# Side-chain swaps in a nanobody against Dendrobium SUMO

Our target is the small ubiquitin-related modifier (SUMO) from Dendrobium.

Target sequence: MSGTNAGEEKKQDQGGTHINLKVKGQDGNELFFRIKRNTQLKKLINAYCERQSIGSDSIAFLFDGRRIGGEQTPHELEMEDGDEIDAMLHQIGG

Starting nanobody, numbered sequentially along the chain: QVQLQESGGGLVQAGGSLRLSCAASGSIFSRLIIDWDRQAPGKQRELVATIYPSGTTNYADSVKGRFTISRDNAKNTVYLQMNSLKPEDTAVYYCNAELRLSPGLFPLYWGQGTQVTVSS

Every structure and binding outcome here is computed rather than measured.

## L99D, F106E and P107I

We begin in the binder's CDR3. Leu99 has no lasting contact, Phe106 rests on the target's His18 and Arg34, and Pro107 lies against its Phe33.

Predicted binding improves, and this variant becomes our working design. In a shifted pose, Asp99 and Glu106 form salt bridges with the target's Arg51 and Arg34, while Ile107 covers Phe33 and Arg51. The binder's Glu98 loses its own bridge to Arg34. Charge pairing and broader packing may both help, but we cannot separate them.

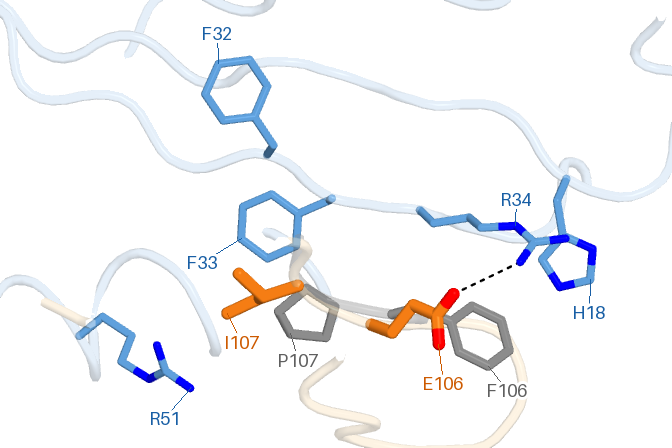
F106E and P107I near the target's His18, Phe33, Arg34 and Arg51, with old side chains gray, new ones orange and target residues blue. The close-ups each come from a single predicted structure, whose polar contacts are dashed; the discussion ignores those that don't recur across predictions.

## R31L, S102R and I107V

The binder's Arg31, in CDR1, sits near a like charge, the target's Arg51. In CDR3, Ser102 grazes the target's Lys43, and Ile107 covers Phe33 and Arg51.

Predicted binding falls sharply, so we keep the working design. No reliable pose emerges. Perhaps Arg102 repels Lys43, or valine is too short to replace isoleucine.

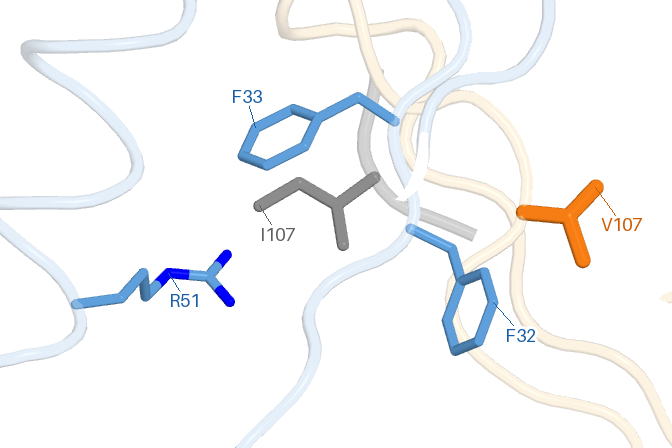
I107V, laid onto the earlier pose, near the target's Phe33 and Arg51.

## L101F, L105F and I107T

The binder's Leu101 brushes the target's Phe33, Ala47 and Arg51. Leu105 nestles among the target's Phe33, Ile35, Lys43 and Leu44, with our Ile107 nearby.

We discard this variant, since predicted binding is greatly reduced. The complex cannot be placed with confidence. Phenylalanine may crowd the space leucine fills, and threonine brings a hydroxyl to a greasy contact.

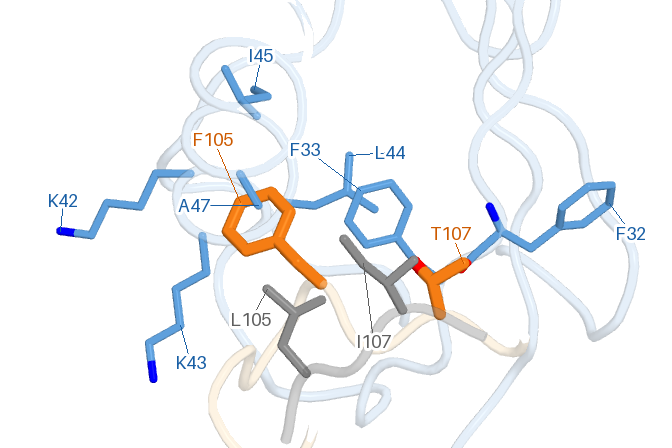
L105F and I107T, laid onto the earlier pose, near the target's Phe33, Lys43 and Leu44.

## D99Y, S102W and Y109E

Two of these CDR3 residues hold the target's Arg51: Asp99 by a salt bridge, Tyr109 by a hydrogen bond. Ser102 only skims its Lys43.

Predicted binding drops steeply, and the swaps are set aside. With no trustworthy pose, we can only suspect the disturbed Arg51 contacts or the bulk of tryptophan.

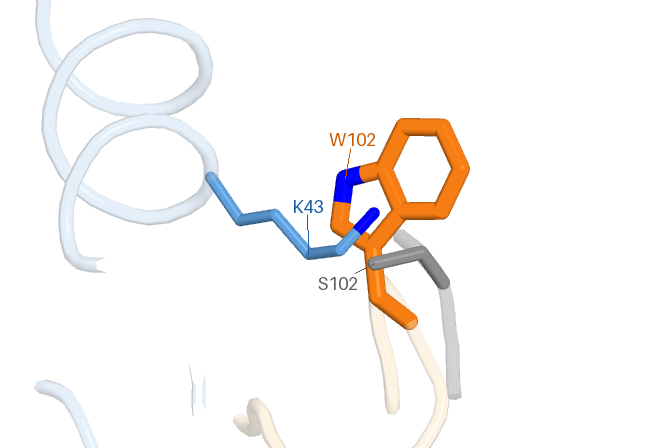
S102W beside the target's Lys43.

## I28F

Here we change just Ile28, in the binder's CDR1, which makes glancing contact with the target's Arg51.

Predicted binding is essentially unchanged, and Ile28 stays. The pose moves and Phe28 settles against Arg51, but that extra contact apparently adds little.

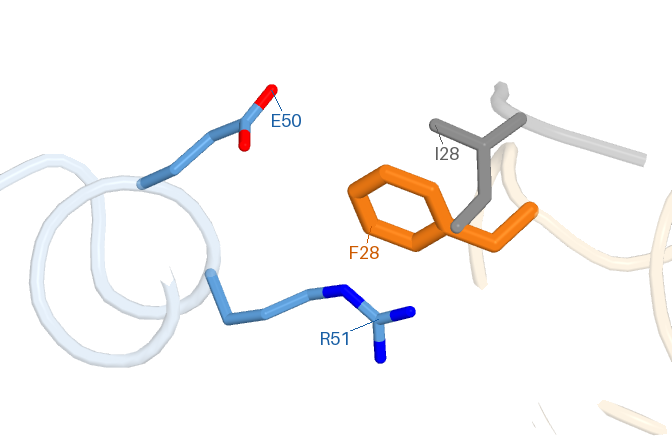
I28F near the target's Glu50 and Arg51.

## T56A, E106Y and I107L

Thr56, in the binder's CDR2, has no regular partner. Glu106 holds the target's Arg34 through both charge and backbone, and Ile107 lies on Phe33 and Arg51.

The result is improved predicted binding, and all three swaps enter the working design. Ala56 stays clear of the target. Tyr106 keeps the backbone bond and lies along Arg34, while Leu107 also reaches the target's Leu31.

As the pose adjusts, our Glu98 regains its bridge to Arg34 and our Pro103 its backbone bond to Lys43. Our Asp99 loses its bridge to Arg51, but our Arg31 escapes that like charge. Wider hydrophobic coverage is one plausible contributor.

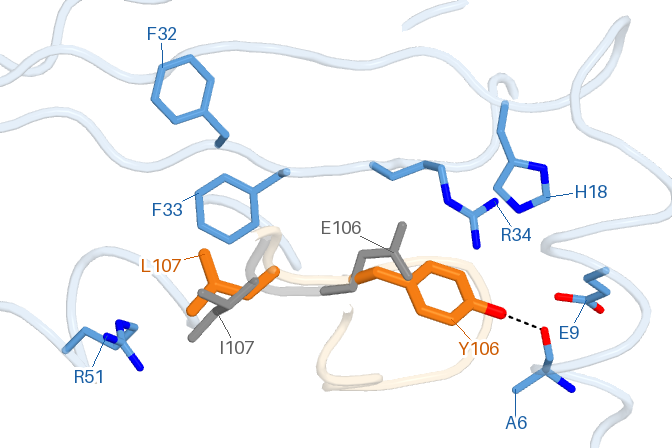
E106Y and I107L near the target's Phe33, Arg34 and Arg51, with the old binder laid onto the new pose.

## S102Q

Now the binder's Ser102, still just brushing the target's Lys43, changes alone.

Predicted binding holds about level, so we keep serine. Gln102 leans on Lys43, but the pose shifts, costing our Pro103 its bond to Lys43 and our Asp35 and Glu98 their salt bridges to the target's Lys10. Gains and losses may cancel.

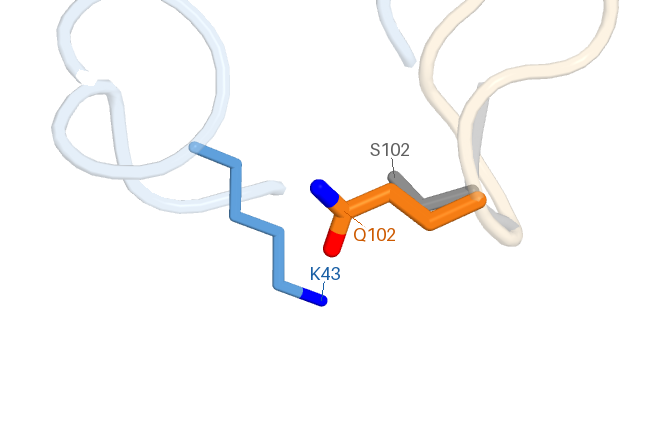
S102Q beside the target's Lys43.

## R100I, P103K and L105V

In CDR3, Arg100 grazes the target's Ala6, and Pro103 bonds through its backbone to Lys43. Leu105 contacts the target's Phe33, Ile35, Lys43 and Leu44.

This variant reduces predicted binding and is dropped. Ile100 finds no partner, and Lys103 preserves the backbone bond. Val105 no longer reaches Phe33 or Leu44, suggesting it underfills the site, although the shifted pose also loses the bridges to the target's Lys10.

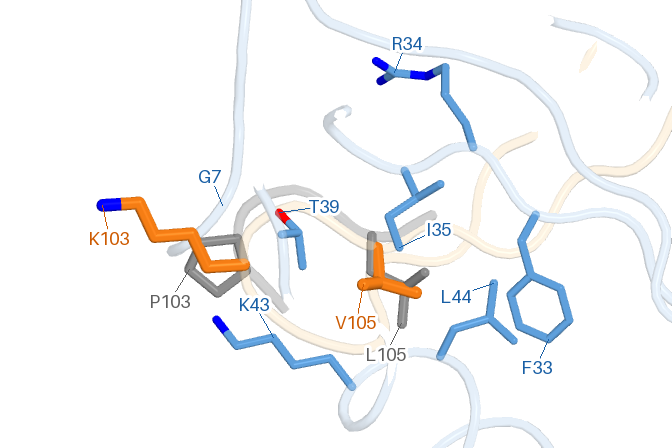
L105V and P103K near the target's Phe33, Ile35, Lys43 and Leu44.

## S102F, P103Q and Y106H

The binder's Ser102 and Pro103 both meet the target's Lys43, the first lightly and the second by a backbone hydrogen bond. Tyr106 lies along its Arg34.

Again predicted binding is reduced, and the working design stands. Phe102 rests on Lys43, but Gln103 loses the bond and merely brushes the target's Thr39. His106 keeps only its backbone link to Arg34. Those losses probably outweigh the added contact.

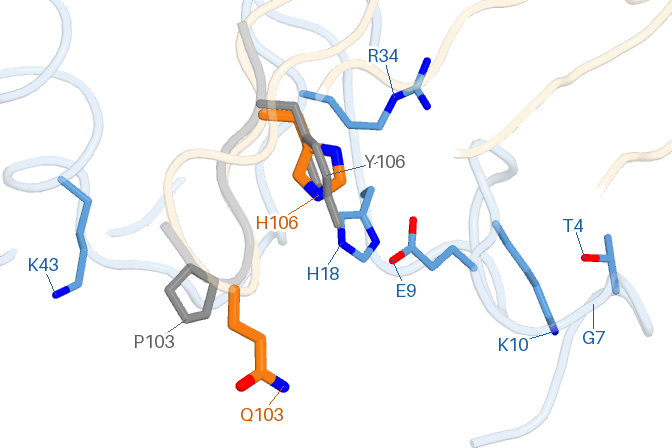
Y106H and P103Q near the target's Arg34 and Lys43.

## I33L, P103Y and Y106Q

The binder's Ile33, in CDR1, skims the target's Lys10. Pro103 bonds to its Lys43, and Tyr106 holds its Arg34.

Predicted binding weakens, so none of these is kept. Leu33 loses touch, Tyr103 trades the bond for side-chain contact, and Gln106 still holds Arg34. In the shifted pose our Asp99 regains Arg51, but our Glu98 loses its salt bridges and our Gly104 its backbone bond to the target's Lys36, which may explain the decline.

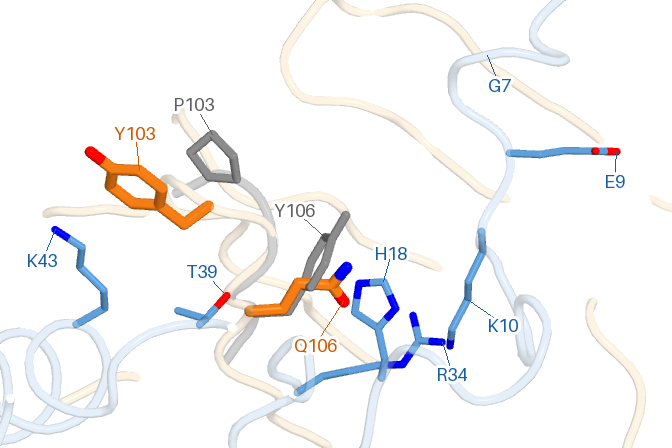
Y106Q and P103Y near the target's Arg34, Thr39 and Lys43.

## I33M, L107Y and L108Y

Our Ile33 lightly touches the target's Lys10, and Leu107 covers its Leu31, Phe33 and Arg51. Leu108, also in CDR3, pairs backbones with the target's Phe32 and rests on Phe32, Phe33 and Arg34.

Predicted binding is much reduced, and we leave this variant behind. Yet new contacts appear: Met33 meets the target's Lys11, Tyr107 bonds to the backbone of Ala47, and Tyr108 reaches Asn20. Contact with the target's Leu31 and the bridges to Lys10 disappear, but the contacts do not clearly explain so large a fall.

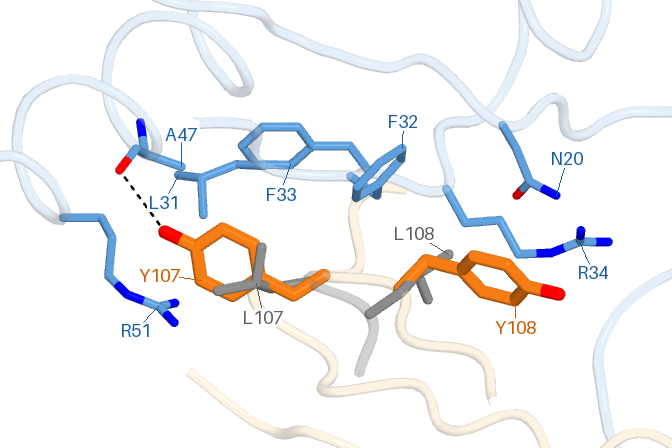
L108Y and L107Y near the target's Asn20, Leu31, Phe32, Phe33 and Ala47.

## E98V, R100K and L108M

The binder's Glu98 forms salt bridges with the target's Lys10 and Arg34. Arg100 brushes its Ala6, and Leu108 spans Phe32 through Arg34.

We see a large reduction in predicted binding and carry nothing forward. The pose shifts, Val98 and Lys100 make no lasting contact, and Met108 misses the target's Phe33. Losing the acid between two positive side chains is a likely cause.

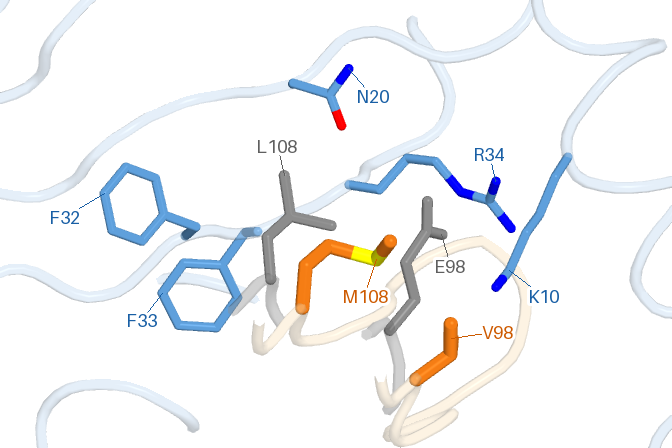
L108M and E98V near the target's Lys10, Phe32, Phe33 and Arg34.

## E98I

This swap changes only the binder's Glu98, partner to the target's Lys10 and Arg34.

Predicted binding is sharply reduced, so glutamate stays. Ile98 still touches Lys10 but cannot form salt bridges. Because the swap stands alone, it is good evidence that the charge matters here.

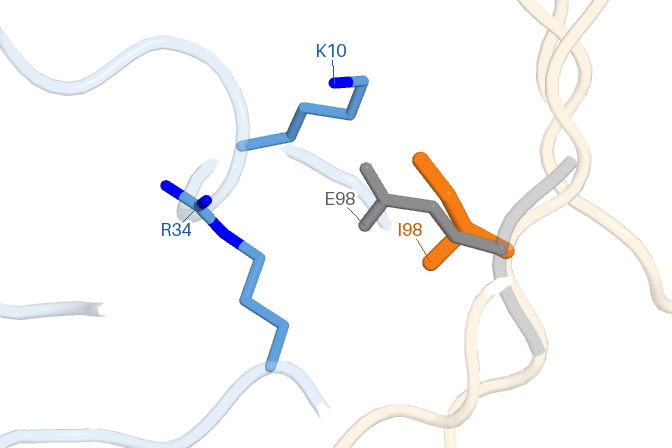
E98I near the target's Lys10 and Arg34.

## E98D, L101P and L107H

Our Glu98 bridges the target's Lys10 and Arg34, and Leu101 grazes its Phe33 and Ala47. Leu107 covers its Leu31, Phe33 and Arg51.

The variant is rejected, with predicted binding far lower. No dependable pose is found. Aspartate may be too short, proline may distort the loop, or histidine may be too polar.

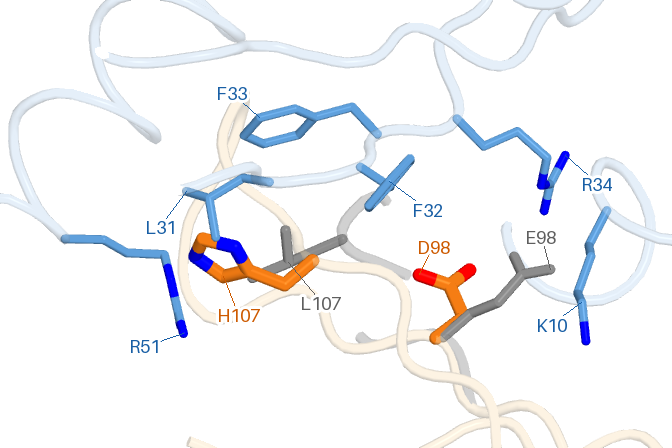
L107H and E98D, laid onto the earlier pose, near the target's Lys10, Leu31, Phe33 and Arg34.

## L101V, G104E and L105R

The binder's Leu101 skims the target's Phe33 and Ala47, and Gly104 pairs backbones with its Lys36. Leu105 sits among its Phe33, Ile35, Lys43 and Leu44.

Predicted binding suffers heavily, and the working design is retained. The binder's placement is uncertain. Arginine would put a charge into a largely hydrophobic site beside Lys43, and the loop may need glycine's flexibility.

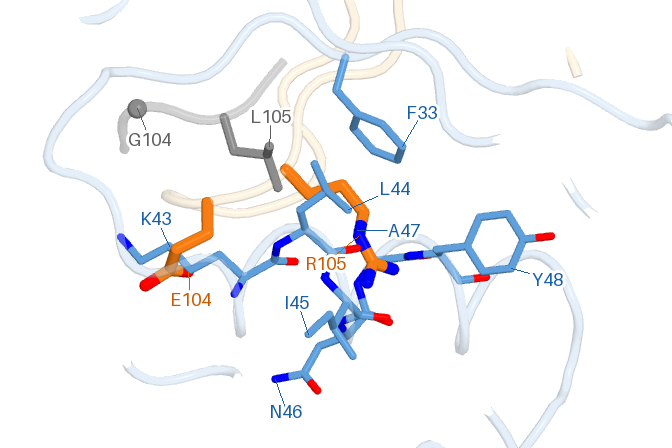
L105R and G104E, laid onto the earlier pose, near the target's Phe33, Lys43 and Leu44.

## N58Y

We turn to the binder's CDR2, where Asn58 makes faint contact with the target's Lys11.

This swap improves predicted binding and joins the working design. Tyr58 rests on the target's Gln12, and our Tyr52 bonds to the backbone of Lys11. Our Asp35 and Glu98 switch their salt bridges from Lys10 to Lys11. The larger ring may help seat this stretch near the target's N-terminus.

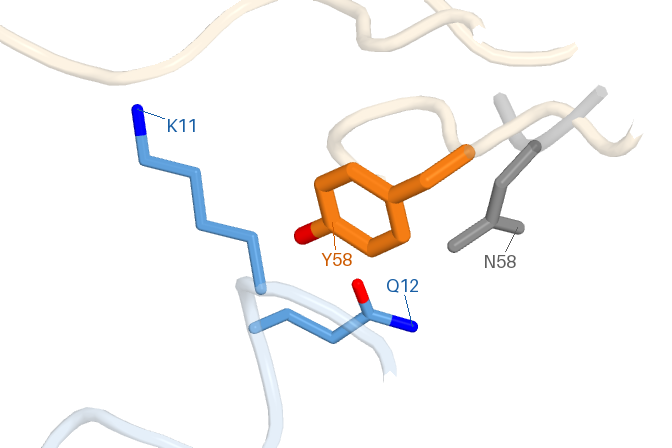
N58Y near the target's Lys11 and Gln12.

## L108D

The binder's Leu108 lies across the target's Phe32, Phe33 and Arg34, with a backbone bond to Phe32.

Predicted binding plunges, and we keep leucine. No convincing pose remains. Even with Arg34 nearby, a short, charged side chain seems a poor substitute on this aromatic surface.

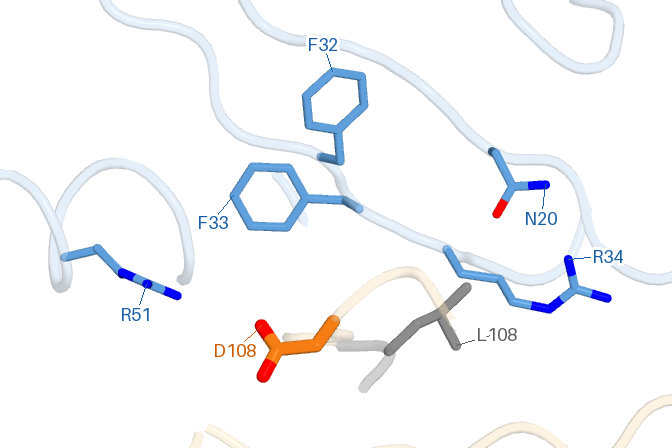
L108D near the target's Phe32, Phe33 and Arg34.

## What this target wants

The best design carries T56A, N58Y, L99D, F106Y and P107L. Its predicted binding is greatly improved over the start, and its modelled interface is confident.

Final sequence: QVQLQESGGGLVQAGGSLRLSCAASGSIFSRLIIDWDRQAPGKQRELVATIYPSGATYYADSVKGRFTISRDNAKNTVYLQMNSLKPEDTAVYYCNAEDRLSPGLYLLYWGQGTQVTVSS

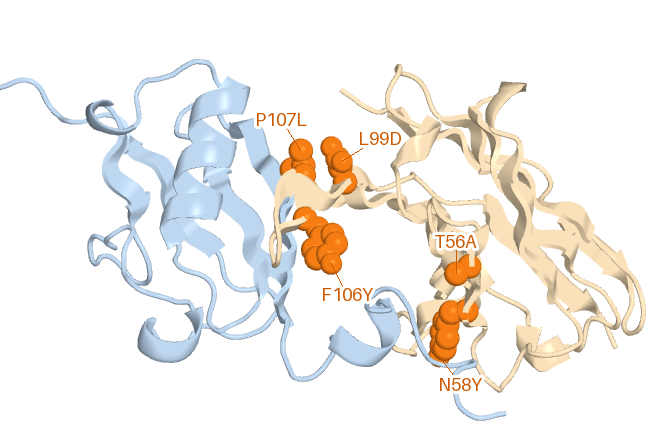
The final complex, with the target pale blue, the binder pale orange and side chains that differ from the start as orange spheres.

The predictions favor a CDR3 running along the target's strand, with Gly104, Tyr106 and Leu108 pairing backbones with the target's Lys36, Arg34 and Phe32. They favor leucines at binder positions 105, 107 and 108, all meeting the target's Phe33. The evidence is firmest at 108, since the other two changed only in combinations.

Around that core, they favor glutamate at 98, pairing with the target's Lys11 and Arg34, and tyrosine at 58 against its Gln12. The binder's Pro103, Tyr109 and Trp110 keep their contacts with Lys43, Arg51 and Phe32.

They argue against removing the acid at 98 or putting one at 108 and, less directly, against resizing those leucines or making them polar. Extra contact at 28 or 102 brings no predicted gain by itself.